# Tuning a minibinder against TonB, step by step

Target, the C-terminal region of Hymenobacter TonB: MNERRSRLKQLVLFGALLLVFTTAARGQTAASTRVYDCAEVMPSYRNDTPRQWMSYVFKELSPVLYRNRQREGEEIASLYLRLLIDPHGRVRDVQITRPRLSTRCEREVREKLLTMTGWTPARRQGQPVCCWIPLAVSCLKWQ

Starting design, a 65-residue minibinder: DKEAAYLRYTLDNMAGPISDEKYAKALREVLKEISDERLEEMLKNNGIDEVFEMILDMVEERIAQ

A model of the two together, with the target as the first chain:
Amino acid sequence: MNERRSRLKQLVLFGALLLVFTTAARGQTAASTRVYDCAEVMPSYRNDTPRQWMSYVFKELSPVLYRNRQREGEEIASLYLRLLIDPHGRVRDVQITRPRLSTRCEREVREKLLTMTGWTPARRQGQPVCCWIPLAVSCLKWQ
Amino acid sequence: DKEAAYLRYTLDNMAGPISDEKYAKALREVLKEISDERLEEMLKNNGIDEVFEMILDMVEERIAQ
């Protein structure tokens, strides 16, 4: 994510303007919670503070991964996932995309991340929205 | 020794995905400068959470320069 993928910027500006106006006007406002994959302002954890993110990963998430990884010798260099951040900054859903985890490990990782606090929601046209944010989380090879 | 390996490995892996380029670079530089012997010494005198924070203090000092 070195340069904010210019493709994403163009898609957000064009698609967000057209889709938000037309979709909302077509009557989904009362029945659905609109979920986005991108927004002009994406969710941020504790004001994009790398230290706060690293502290969370080291102190809260890594122990979950450690107790669920046996002495297999194989490491997960990164855990790729995305979080659904609602308009109030709460984590509503977790999808682990890579690698595949055991059922127990996946459940414990999900449960931990669902209790996460400190998120600022995404915004579209100044309004907080429900939006997915992709993340890569460093995983440990113990020993 | 196990704690030192765990801490270094964790921080090395965290440096890769950090999108803040200055922070990631500083972290990698600090980790390269800390020998395994020094890291073990720090862990003998402090708990692992404290050493983790001490390393991040060094990173932020490097960025401030």

The site centres on a target helix bearing M54 and F58, flanked by the positively charged R51 and K59. Binder helices 1 and 4 meet this surface, and helix 1 also reaches target S138, L140 and K141. Every structure and effect on binding here comes from computation, not experiment. Each mutation is made in the binder, on the best design so far, and compared with it.

## Step 1: F52Y

How would you characterise the effect of F52Y on binding?

Result: Unfavourable; predicted binding suffers greatly. In helix 4, F52 rests against target M54, S55 and F58. Tyrosine adds only a hydroxyl, yet no reliable pose emerges, suggesting little room for a polar tip.

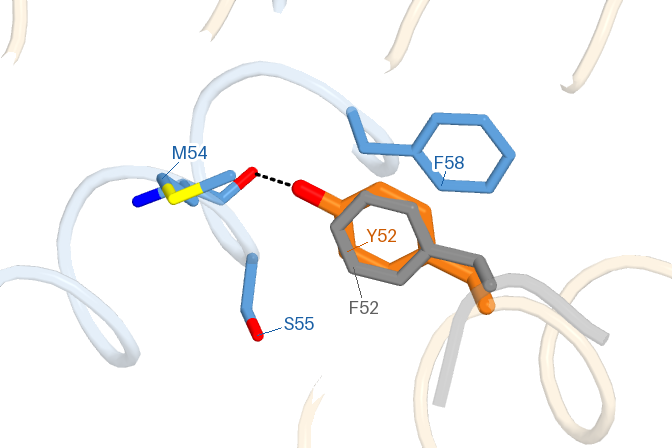
F52Y beside target M54, S55 and F58, with the old side chain gray, the new one orange and target residues blue. Throughout, dashed lines are the polar contacts of just the one model drawn; the text counts only contacts that most of the models share.

## Step 2: E53L

Does E53L make the binder stick better?

Result: No, predicted binding is far worse. E53, in helix 4, forms salt bridges with target R51 and K59, plus a backbone hydrogen bond with R51. Leucine cannot pair with those charges, which may explain why its placement on the target is uncertain.

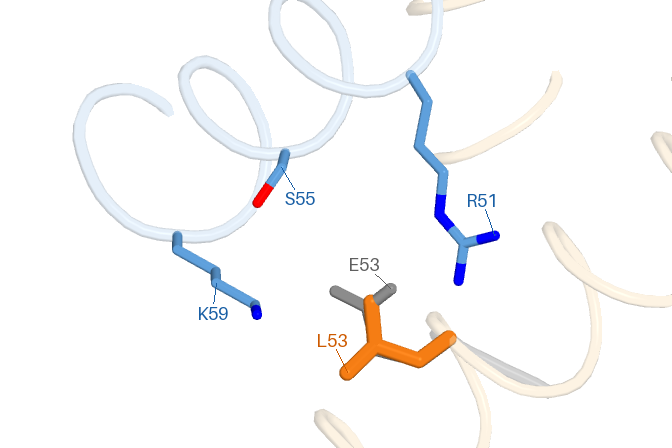
E53L, laid onto the earlier design's pose, with target R51, S55 and K59.

## Step 3: L56F

True or false: L56F changes binding very little.

Result: False; modelled binding deteriorates sharply. Like leucine, the new ring on helix 4 touches target R51 and M54, but the binder shifts. Its Y9 and T10 leave target L140, while its Y6 and Y9 meet target Y66. The ring probably fits poorly in leucine's space.

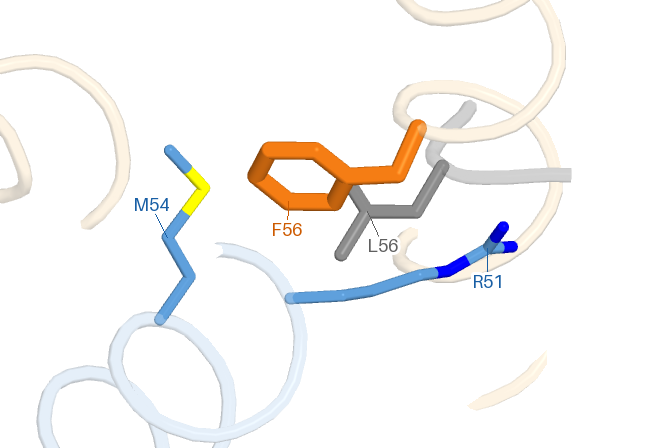
L56F with target R51 and M54.

## Step 4: D20G

Does D20G weaken or strengthen binding?

Result: It greatly weakens predicted binding. D20, in a loop, only grazes target P50, and glycine makes no lasting contact. So small a change in contacts hardly explains the loss; perhaps glycine loosens the loop.

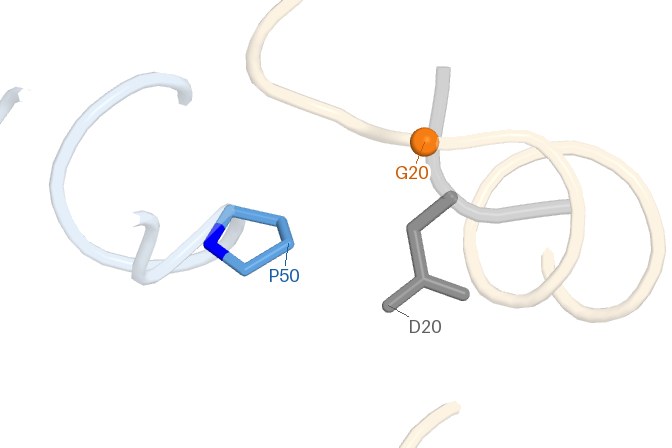
D20G with target P50.

## Step 5: F52D

What effect does F52D have on binding?

Result: A strongly unfavourable one is predicted. Aspartate replaces the ring lying against target M54, S55 and F58, and no dependable pose is found. A small, charged group presumably suits this largely nonpolar patch poorly.

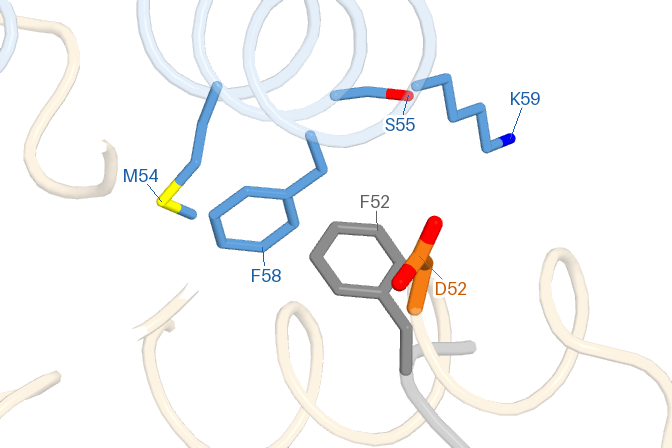
F52D with target M54, S55, F58 and K59.

## Step 6: Y23Q

Would Y23Q give the binder a better grip?

Result: No, computed binding is much worse. Y23, in helix 2, lies against target P50, and the glutamine variant has no trustworthy pose. Aromatic rings pack well on proline, and a flexible amide is probably a poor substitute.

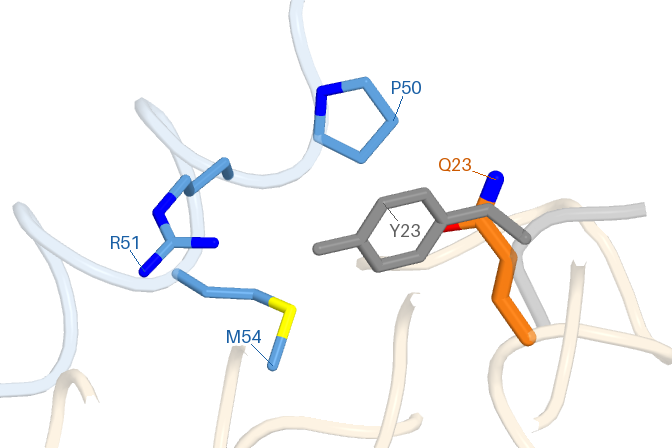
Y23Q with target P50, R51 and M54.

## Step 7: T10Q

True or false: T10Q leaves binding much as it was.

Result: False; predicted binding improves. T10, in helix 1, touches target F58 and L140. Glutamine keeps the F58 contact and hydrogen-bonds to target S62 and the backbone of C139. Its longer side chain seems to reach polar partners that threonine cannot. T10Q is carried forward.

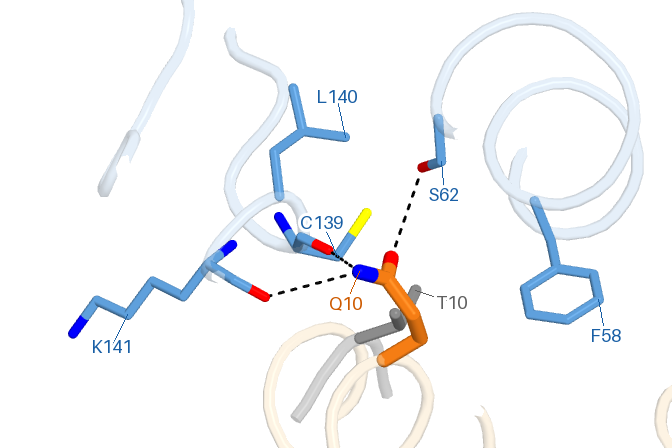
T10Q with target F58, S62, C139, L140 and K141.

## Step 8: L56V

Is binding weaker or stronger with L56V?

Result: Far weaker, in the prediction. Valine keeps target R51 but loses M54. The binder shifts, separating its Y6 from target F58 and its D49 from target K59. Since both a larger and a smaller side chain upset the pose, leucine's size and shape appear to matter.

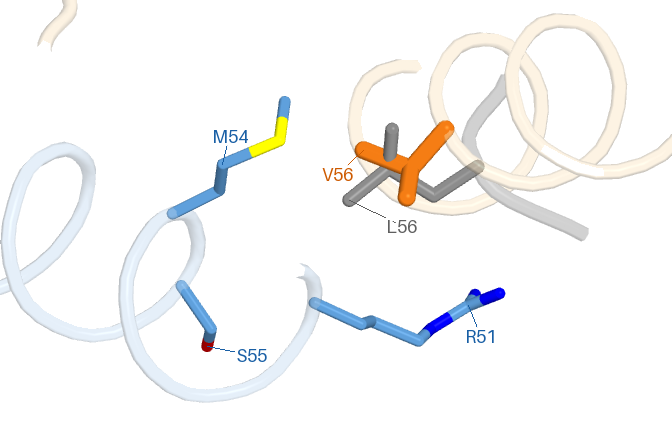
L56V with target R51, M54 and S55.

## Step 9: P17H

How would you describe the effect of P17H?

Result: Favourable; modelled binding improves. At the end of helix 1, proline merely brushes target S138. Histidine settles against it and hydrogen-bonds to target S78. These contacts with strand residues plausibly outweigh the loss of the bond between binder Q10 and target S62. P17H is kept.

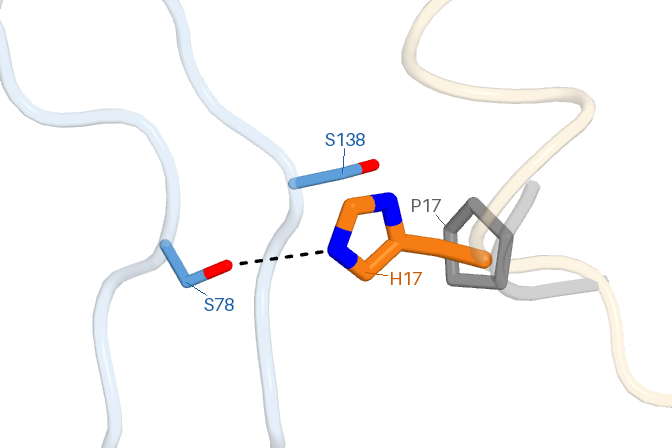
P17H with target S78 and S138.

## Step 10: A5D

Does A5D help the binder hold on?

Result: No, predicted binding stays roughly level. Neither alanine nor aspartate at this helix 1 position keeps in contact with the target, so the new charge apparently finds no partner. A5 stays.

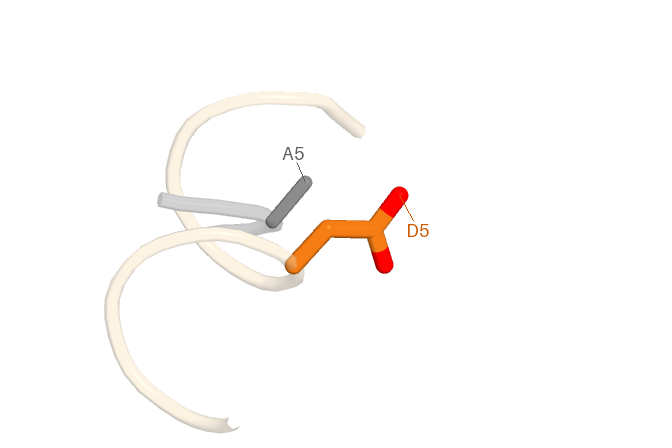
A5D, with no target residue close enough to draw.

## Step 11: F52P

True or false: F52P makes little difference to binding.

Result: False; computed binding falls steeply. Proline retains target F58 but loses M54 and S55, and the binder moves, taking its Y6 and L7 off F58. Proline may also distort helix 4. Together with tyrosine and aspartate, this suggests a close fit for phenylalanine's nonpolar ring.

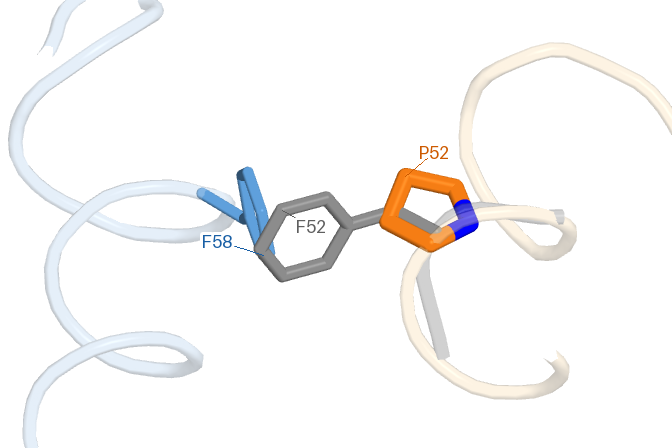
F52P with target F58, the old binder laid onto the new pose.

## Step 12: Y9N

Will Y9N weaken binding or strengthen it?

Result: It strengthens predicted binding. By now Y9, in helix 1, only skims target E75 and L140. Asparagine lies against target K141, and binder Q10 regains its hydrogen bond to target S62. Removing an underused ring may let the helix settle better. Y9N is carried forward.

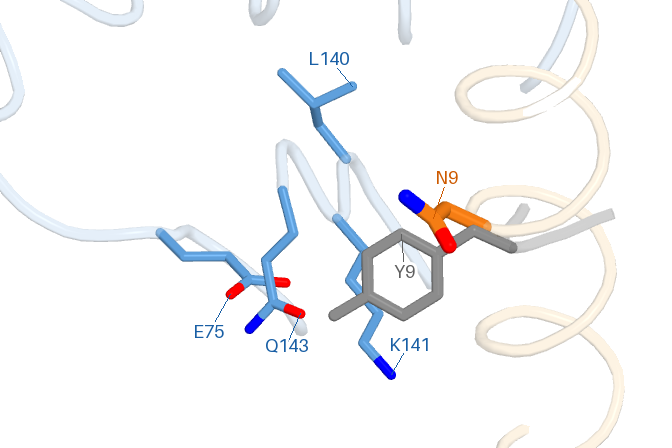
Y9N with target E75, L140, K141 and Q143.

## Step 13: E53W

How does binding respond to E53W?

Result: Unfavourably, with a large predicted loss. Tryptophan touches target R51 and S55, but gives up glutamate's salt bridges to R51 and K59 and its hydrogen bond to S55. Binder D49 also loses target K59. As with leucine, hydrophobic bulk seems unable to replace the charge.

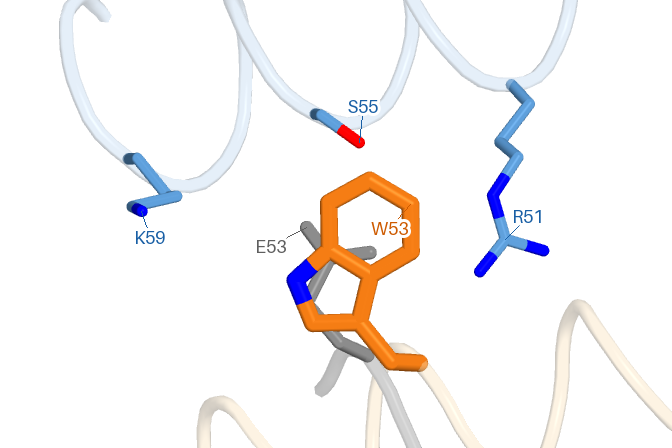
E53W with target R51, S55 and K59.

## Step 14: K2P

Does K2P tighten the binder's hold?

Result: No, modelled binding is about the same. Neither residue has a lasting target contact, and proline is often tolerated at the very start of a helix. K2 stays.

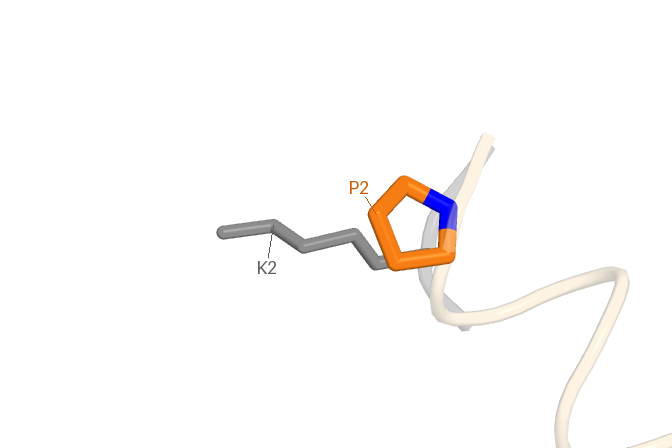
K2P, with no target residue near enough to show.

## Step 15: N13G

True or false: N13G changes binding very little.

Result: True, as predicted by the computation. N13, in helix 1, hydrogen-bonds to the backbone of target A77 and C139, whereas glycine only grazes target S138 and C139. The contacts leave this tolerance unexplained, though such bonds may gain little over bonds to water. N13 stays.

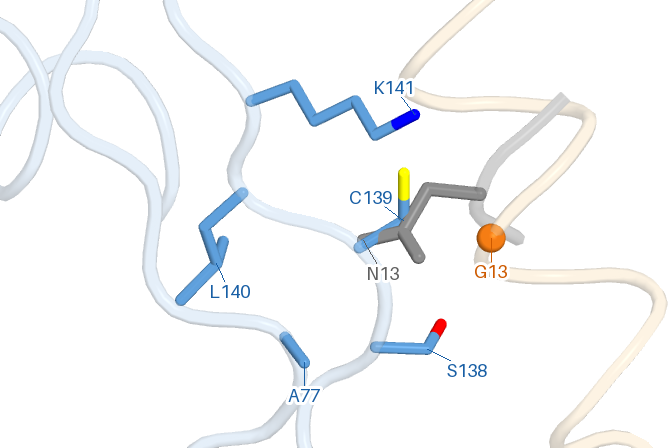
N13G with target A77, S138, C139, L140 and K141.

## Step 16: K22E

Does K22E weaken or strengthen binding?

Result: Neither; predicted binding is steady. This helix 2 position makes no persistent target contact with either charge. Binder N9 loses its contact with target K141, which hints that this contact matters little alone. K22 stays.

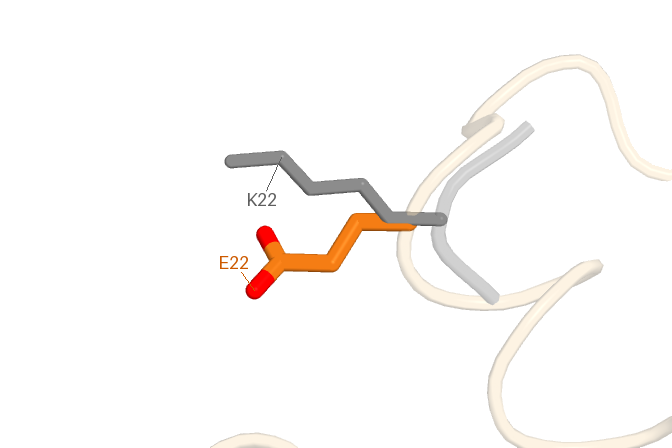
K22E, with no target residue within drawing range.

## What this target wants from a binder

The best design overall is Y9N+T10Q+P17H: DKEAAYLRNQLDNMAGHISDEKYAKALREVLKEISDERLEEMLKNNGIDEVFEMILDMVEERIAQ

It has a confidently modelled interface and is predicted to bind far better than the starting design.

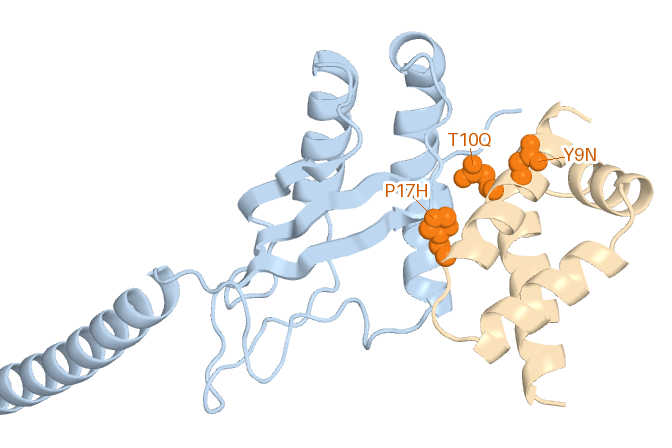
The final complex, target pale blue and binder pale orange, with side chains that differ from the start as orange spheres.

The predictions favour a closely fitted hydrophobic centre. Keep phenylalanine at binder position 52 against target M54 and F58, leucine at 56 against target R51 and M54, and tyrosine at 23 against target P50. Binder Y6, L7, M14 and I48 also surround target F58, although they are untested.

Beside that centre, the predictions favour negative charge facing target R51 and K59, with glutamate at binder position 53 and further salt bridges from binder D57 and E60.

Along helix 1, they favour polar side chains of suitable reach: glutamine at 10 for target S62 and the C139 backbone, histidine at 17 for target S78 and S138, and the compact asparagine over tyrosine at 9. Binder positions 2, 5, 13 and 22 tolerate the mutations tried, without predicted gain.

They argue against resizing binder L56, replacing its F52 or Y23, exchanging the charge of its E53 for hydrophobic bulk, or putting glycine at its loop position 20.